Nanobody variants against the RQC P-site tRNA stabilizing factor

The target was the RQC P-site tRNA stabilizing factor, represented by this sequence: MRIDKFLKNSRIIKRRTVAKEACEQGRVLVNGKIAKPGTLVNVGDIIEINFGTRTMKIEVLQLLEHVTKDNAHNMYNII

The starting nanobody, numbered sequentially along its chain, was: DVQLVESGGGLVQAGGSLRLSCAASGFIINVLGEYWGRQAPGKGREWVSDIFSDTGLVTYASSVKGRFTISRDNAKNTLYLQMNNLKPEDTALYYCVKHYFSSGEFGEVWGQGTQVTVSS

Predicted structure:
């Protein structure tokens, strides 16, 4: 699954265009490497999202194509 | 344009409770996340708790987990921090931050902070 779609589906960054821009500005790391919007992520990957003064670190648990507000948080675990 | 105003701080004895509020005076489009931070005298800034996205996912620093609860009232556009079993080491200036995306740019809005003093 593309990282920009993952961020949208997981609702970490709910708008895909914003998720793409976060990647373009070097704010998103996948397994320690700066991601592009099209970077593929898999279960077990470590994602870091830099919001400025705050960085969120997660592990990918599931790649859900169809999500609701209630199940989006099942896609990841905060570490 | 938008201001964050914290309130609810004060002097409290150890073991006591306080509820902090962070009210936003205006609307911010594409809020990505919100958090409480604190700064003790002579120390750097320390993250306390996040509330993230529409899912209401919350995280806590280990030093406050089980004692503090973050919440948000979307109708009032207000972020809360319920602080229970307060300890002298919780003494700090507490501030709220919102992260957002607008007009192709990522930004932050900071409150001025509210002082919490916990006496032994």
């Amino acid at each position: 699954m593309r990282i920009d779609k993952f961020l949208k589906n997981s609702r970490i960054i709910k708008r895909r265009t914003v998720a793409k821009e976060a990647c373009e500005q070097g704010r998103v790391l996948v397994n320690g490497k700066i991601a592009k919007p099209g970077t593929l992520v898999n279960v077990g990957d470590i994602i870091e999202i830099n919001f400025g003064t705050r960085t969120m670190k997660i592990e990918v648990l599931q790649l859900l194509e169809h999500v609701t507000k209630d199940n989006a948080h099942n896609m990841y675990n905060i570490i | 344009d938008v201001q964050l105003v914290e309130s609810g701080g004060g002097l409290v004895q150890a073991g006591g409770s306080l509820r902090l509020s962070c009210a936003a005076s205006g609307f911010i489009i594409n809020v990505l996340g919100e958090y409480w931070g604190r700064q003790a005298p002579g120390k750097g800034r320390e993250w306390v708790s996040d509330i993230f996205s529409d899912t209401g996912l919350v995280t806590y620093a280990s030093s406050v987990k089980g004692r503090f609860t973050i919440s948000r009232d979307n109708a009032k556009n207000t972020l809360y921090l319920q602080m229970n079993n307060l300890k002298p080491e919780d003494t700090a200036l507490y501030y709220c931050v919102k992260h957002y995306f607008s007009s192709g740019e990522f930004g932050e809005v900071w409150g001025q902070g509210t002082q919490v003093t916990v006496s032994s």

All structures and effects came from comparing predicted complexes, and none was measured.

Trial 1 made p.Asp54Gln/p.Phe101Tyr in the nanobody, and predicted affinity increased. In CDR2, Gln54 kept the aspartate's contact with target Lys14 and added a hydrogen bond to its backbone. In CDR3, Tyr101 lay against target Val18 and Glu21 as the phenylalanine had, while binder Phe52 newly reached target Ile78. Neither replacement could be credited alone, and both entered the running best.

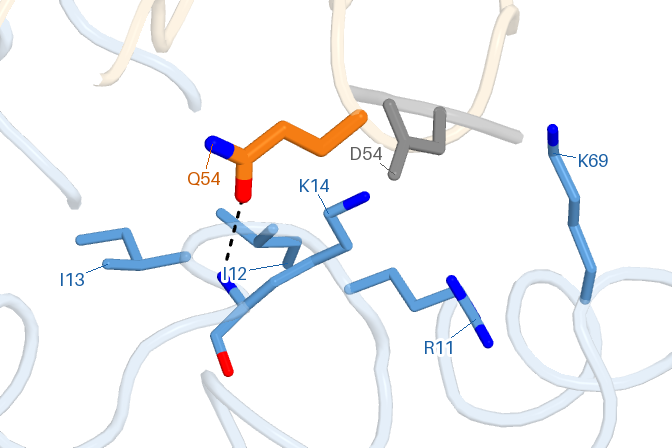
Replacement p.Asp54Gln near target Arg11 and Lys14, with the old side chain gray, the new one orange and target residues blue. Dashes in these pictures mark polar contacts in a single prediction; the text goes by what most predictions agree on, which may be fewer bonds.

With p.Phe106Tyr in trial 2, computed binding went down sharply. Phe106 in CDR3 had rested against target Val18, Glu21, Ala22, Gln25 and Arg27, and the variant could not be placed reliably. This largely helical patch may have had no room for an added hydroxyl.

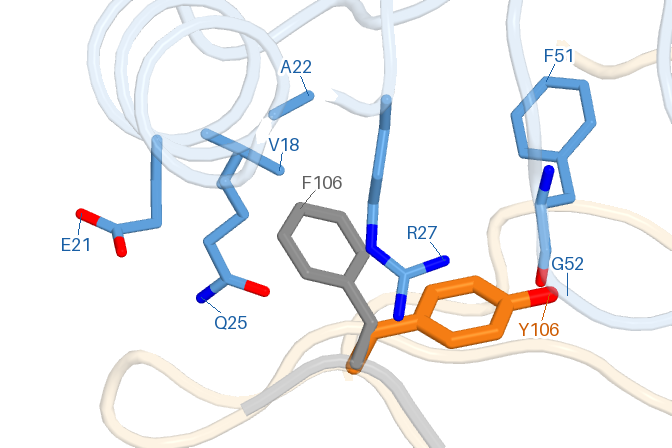
Replacement p.Phe106Tyr, overlaid on the earlier design's pose, with target Val18, Glu21, Ala22 and Gln25.

Trial 3 tested p.Phe52Ile/p.His99Val, which greatly reduced predicted binding. Phe52 in CDR2 had touched target Met56 and Ile78, and His99 in CDR3 had leaned on target Phe51 and hydrogen-bonded to its backbone. A valine side chain cannot make that bond, but with no dependable model of the complex, neither replacement could be singled out.

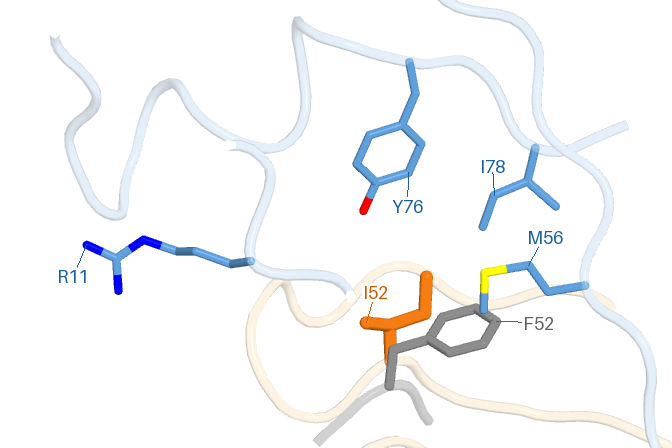
Replacement p.Phe52Ile beside target Met56, Tyr76 and Ile78.

In trial 4, p.Leu32Val caused a large decrease in predicted affinity. Leu32 in CDR1 had met target Phe51, and no convincing binding arrangement emerged without it. Valine is also hydrophobic, but was perhaps too short to reach the ring.

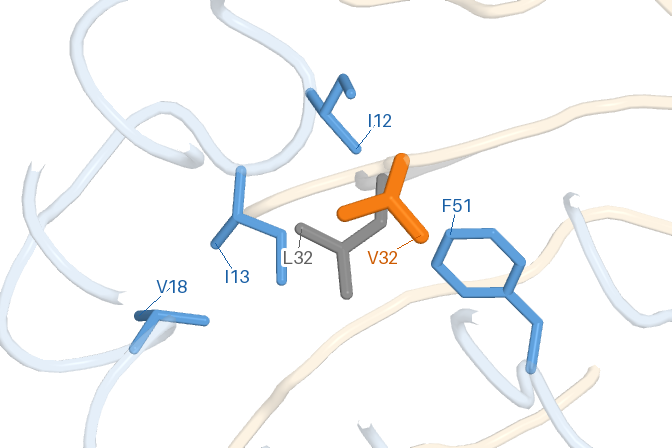
Replacement p.Leu32Val with target Ile12, Ile13, Val18 and Phe51.

Trial 5 combined p.Phe52Leu/p.His99Ala, and computed binding fell far below the running best. The variant's position on the target was uncertain. Alanine removed the ring that had bonded to target Phe51, while leucine changed the surface offered to target Met56 and Ile78, so either could have contributed.

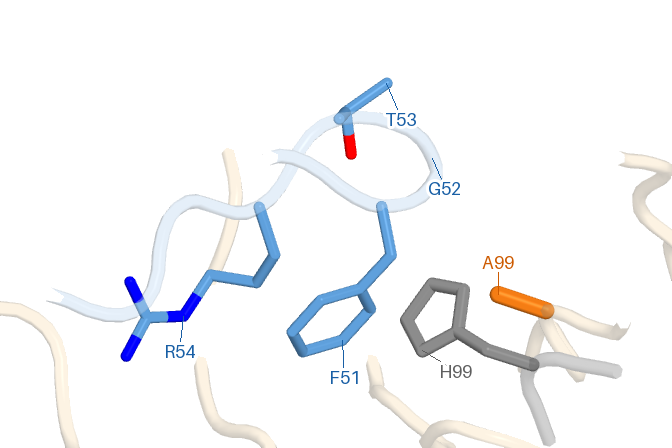
Replacement p.His99Ala next to target Phe51, Gly52 and Thr53.

After p.Gln54Leu/p.Gly104Ile in trial 6, predicted binding was much reduced. Leucine could not reproduce the Gln54 hydrogen bond to the backbone of target Lys14. Gly104 had bonded through its own backbone to target Gln25, and a branched residue may have distorted that part of CDR3, though the model was too uncertain to show this.

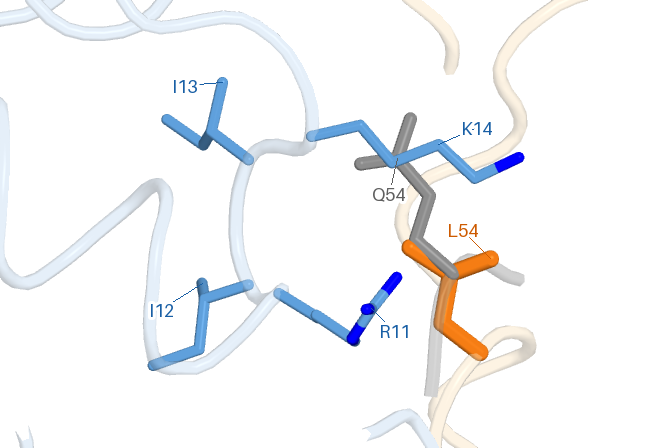
Replacement p.Gln54Leu alongside target Arg11 through Lys14.

Trial 7 introduced p.Gly33Ile/p.Phe52Leu, and predicted affinity increased greatly. Gly33 in CDR1 had made no consistent contact, whereas Ile33 pressed against target Phe51. Leu52 kept the contact with target Met56 and exchanged Ile78 for Phe51. Target Thr53 gained a hydrogen bond from binder His99 and lost its contacts with binder Glu108. Fuller hydrophobic enclosure of Phe51 plausibly explained the gain. It also suggested that trial 5 had suffered from losing His99, or from having Leu52 without Ile33. Both replacements were carried forward.

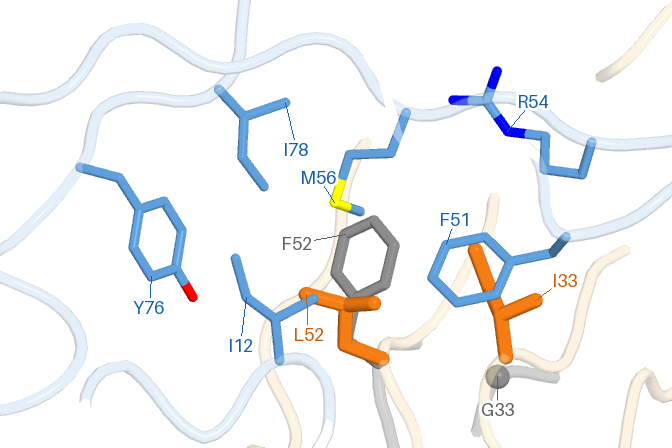
Replacements p.Gly33Ile/p.Phe52Leu with target Ile12, Phe51, Met56 and Ile78.

For p.Phe106Pro, in trial 8, computed binding dropped steeply. Proline took away the aromatic ring that had covered target Val18, Ala22 and their neighbours, and no trustworthy complex was obtained. Its constrained backbone may also have reshaped CDR3.

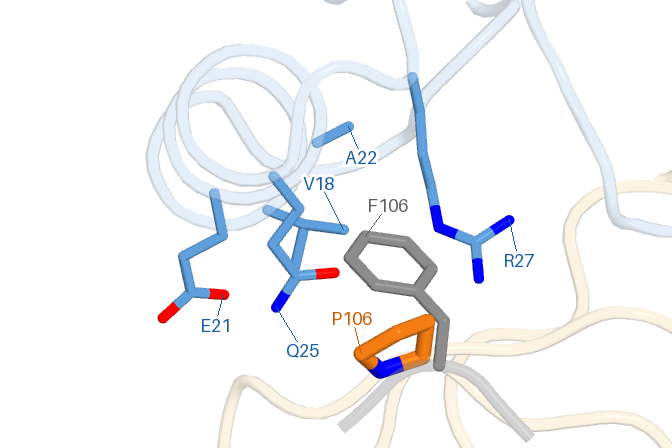
Replacement p.Phe106Pro facing target Val18, Ala22 and Gln25.

Trial 9 paired p.Tyr101His/p.Gly104Asp, and predicted binding was reduced. His101 stayed on target Val18 and hydrogen-bonded to Glu21, against which the tyrosine had rested. Asp104, however, lost the glycine's backbone bond to target Gln25 and put a negative charge close to Glu21. That loss and the repulsion probably outweighed the new bond.

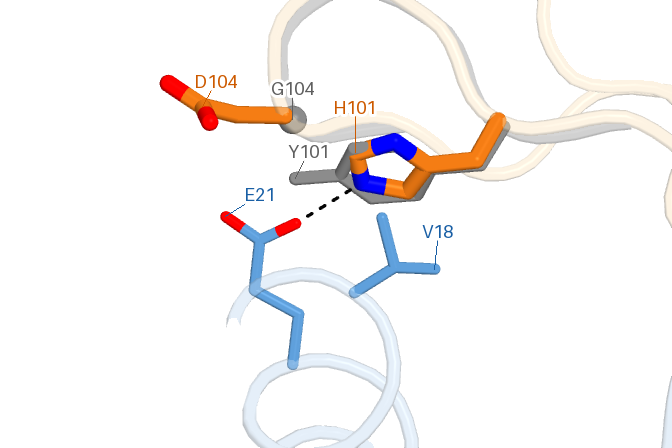
Replacements p.Tyr101His/p.Gly104Asp near target Val18 and Glu21.

In trial 10, p.Phe106Leu sharply decreased predicted affinity. The nanobody had no well-defined placement, even though leucine preserved hydrophobic character. Together with the tyrosine and proline results, this suggested that the target patch from Val18 to Arg27 favored the flat, unsubstituted ring of phenylalanine.

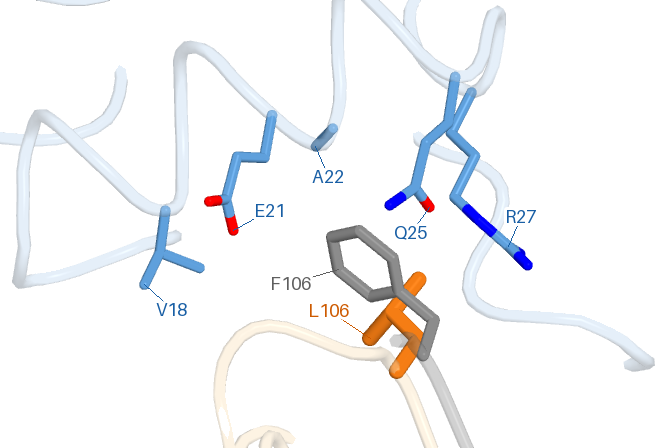
Replacement p.Phe106Leu among target Val18, Glu21, Ala22, Gln25 and Arg27.

Trial 11 made p.Leu57Arg, and computed binding went up. Like the leucine, Arg57 in CDR2 lay along target Tyr76 and Ile78, but it also hydrogen-bonded to the backbones of target His73 and Tyr76. Binder Leu52 gained a contact with target Ile12. Arginine seemed to suit the site because its long stem preserved the packing while its tip donated hydrogen bonds. It joined the running best.

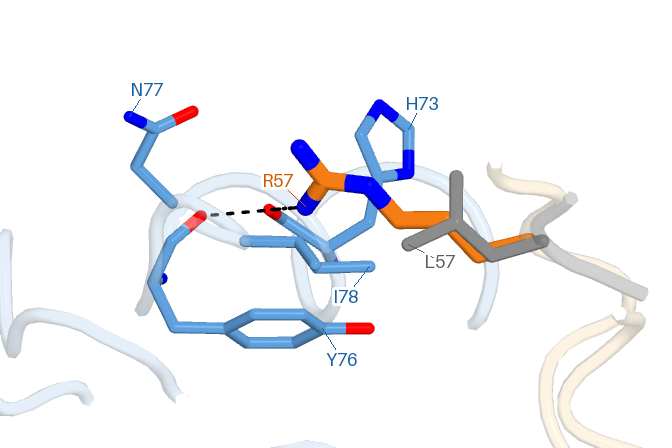
Replacement p.Leu57Arg beside target His73, Tyr76 and Ile78.

With p.Gln54Gly/p.His99Pro in trial 12, predicted affinity decreased. Gly54 gave up target Lys14 and only grazed Arg11 and Lys69. Pro99 still touched target Phe51 but lacked the histidine's hydrogen bonds to Phe51 and Thr53, and binder Leu52 slipped off Phe51. Binder Glu108 picked up target Gly52 and Thr53, apparently without making up the difference.

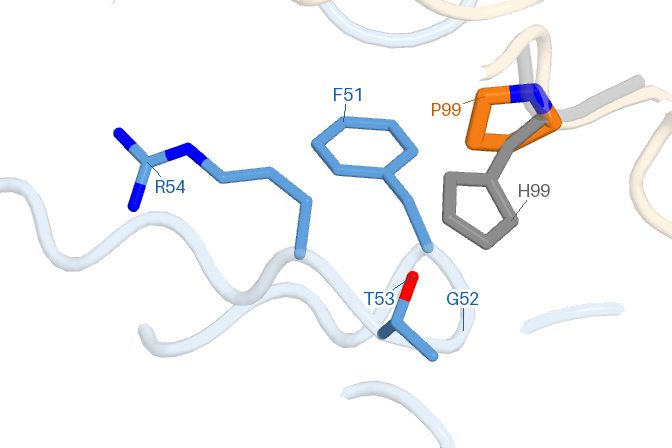
Replacement p.His99Pro at the target loop from Phe51 to Arg54.

Trial 13 tested p.Thr59Tyr, and predicted binding was greatly reduced. Thr59 in CDR2 had touched target Ile78, and tyrosine added a contact with target Met56 and a hydrogen bond to Tyr76. Yet binder Arg57 lost its bond to target His73 and its packing against Tyr76, and Leu52 lost target Phe51. The larger ring appeared to make its contacts at its neighbours' expense.

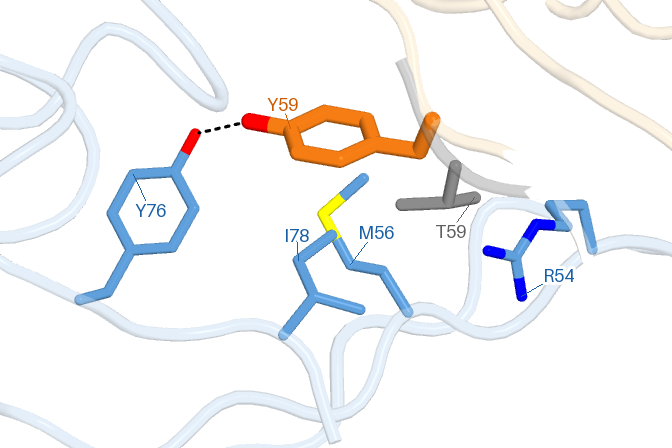
Replacement p.Thr59Tyr with target Met56, Tyr76 and Ile78.

In trial 14, p.Gln54Glu/p.His99Gln sent computed binding far down. Glu54 traded the backbone bond to target Lys14 for salt bridges with Arg11 and Lys14. Gln99 still touched target Phe51 and bonded to Thr53, but lost the histidine's bonds to the loop backbone and its packing against Gly52 and Thr53. Binder Leu52 also left Phe51. A looser fit to this loop was a likely cause, although the replacements were not separated.

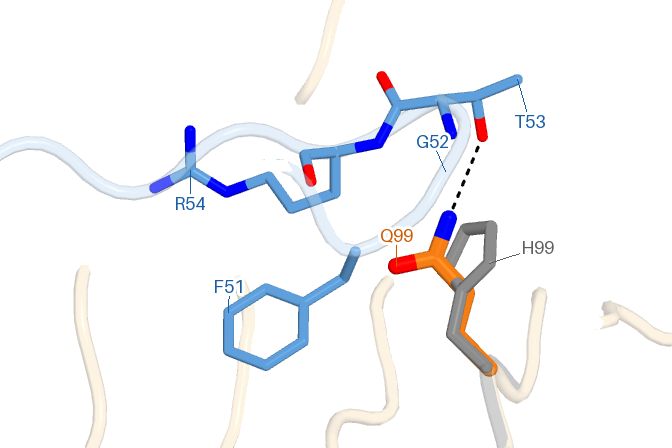
Replacement p.His99Gln beside target Phe51, Gly52 and Thr53.

Trial 15 restored a starting residue with p.Gln54Asp, and predicted binding was essentially unchanged. In place of the bond to the target Lys14 backbone, Asp54 formed salt bridges with Arg11 and Lys14 and bonded through its own backbone to Lys69. Binder Tyr35 gained packing against target Thr53, while Leu52 lost target Phe51. These exchanges seemed to cancel, hinting that Tyr101 had mattered in trial 1, albeit in a different background. The running best kept Gln54.

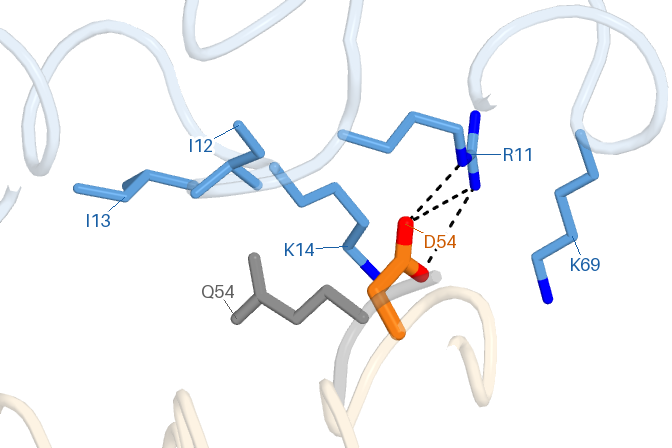
Replacement p.Gln54Asp near target Arg11, Lys14 and Lys69.

For p.Gln54Tyr/p.Thr55Trp in trial 16's successor design, see below; trial 16 itself made p.Asp50Tyr/p.Leu52Trp, and predicted affinity decreased greatly. Tyrosine removed the salt bridge between Asp50 in CDR2 and target Arg54. Tryptophan was possibly too bulky for the space that Leu52 had filled among target Ile12, Phe51 and Met56. No reliable complex was available to distinguish these effects.

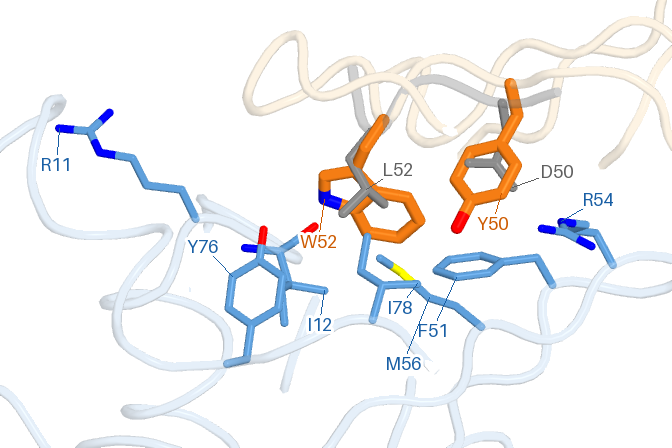
Replacements p.Asp50Tyr/p.Leu52Trp with target Ile12, Phe51, Arg54 and Met56.

Trial 17 introduced p.Gln54Tyr/p.Thr55Trp in CDR2, and computed binding went down. Tyr54 lay against target Arg11 and Lys14 without the glutamine's backbone bond. Trp55 kept the threonine's contact with target Arg11 and extended to Lys69 and His73. Binder Arg57 gained a hydrogen bond to target Tyr76, while Leu52 lost target Phe51. The contacts did not clearly explain the decline.

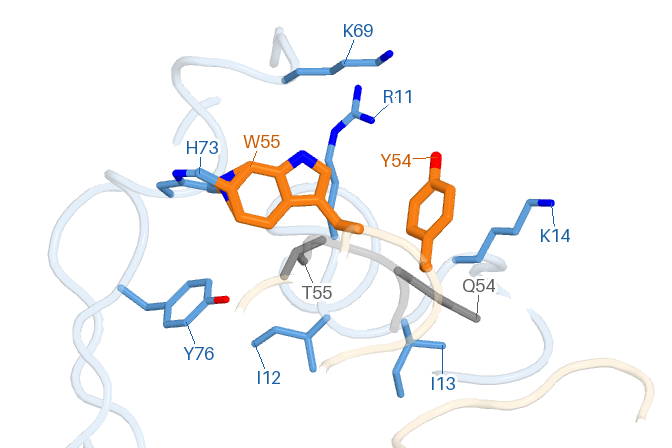
Replacements p.Gln54Tyr/p.Thr55Trp near target Arg11, Lys14, Lys69 and His73.

The best design overall came from trial 11 and carried p.Gly33Ile/p.Phe52Leu/p.Asp54Gln/p.Leu57Arg/p.Phe101Tyr. Its predicted binding was greatly improved over the start, with moderate confidence in the modelled interface. Its sequence was: DVQLVESGGGLVQAGGSLRLSCAASGFIINVLIEYWGRQAPGKGREWVSDILSQTGRVTYASSVKGRFTISRDNAKNTLYLQMNNLKPEDTALYYCVKHYYSSGEFGEVWGQGTQVTVSS

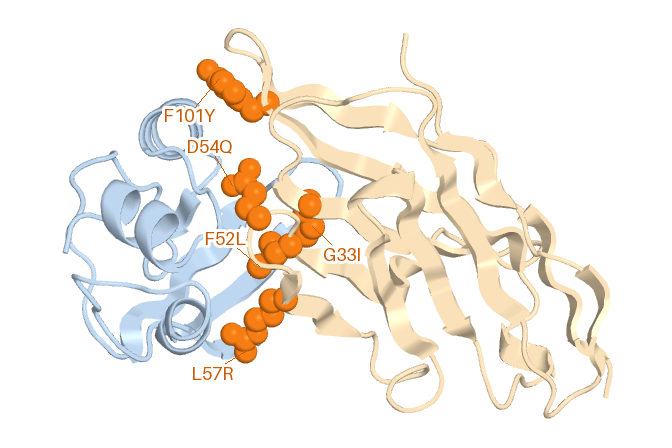
The whole final complex, with the target pale blue, the binder pale orange and side chains that differ from the start as orange spheres.

The predictions favored a binder that surrounded target Phe51 with aliphatic side chains, namely Leu32, Ile33 and Leu52, and used His99 to hydrogen-bond to the same loop. They favored phenylalanine at binder position 106, against the target helix bearing Val18 and Ala22, with Tyr101 and Gly104 nearby. In CDR2, the preferred design paired Asp50 with target Arg54 and let Arg57 reach the backbone of target His73 and Tyr76, beside a small Thr59. Binder position 54 accepted glutamine or aspartate about equally.

The clearest things to avoid, by these predictions, were shortening Leu32, replacing Phe106 even conservatively, and putting a large ring at position 59. Evidence from paired replacements also argued against losing His99 or Asp50, placing bulk or negative charge at position 104, and adding large aromatics at positions 52, 54 and 55. Extra contacts alone did not ensure better computed binding, especially when they displaced existing ones.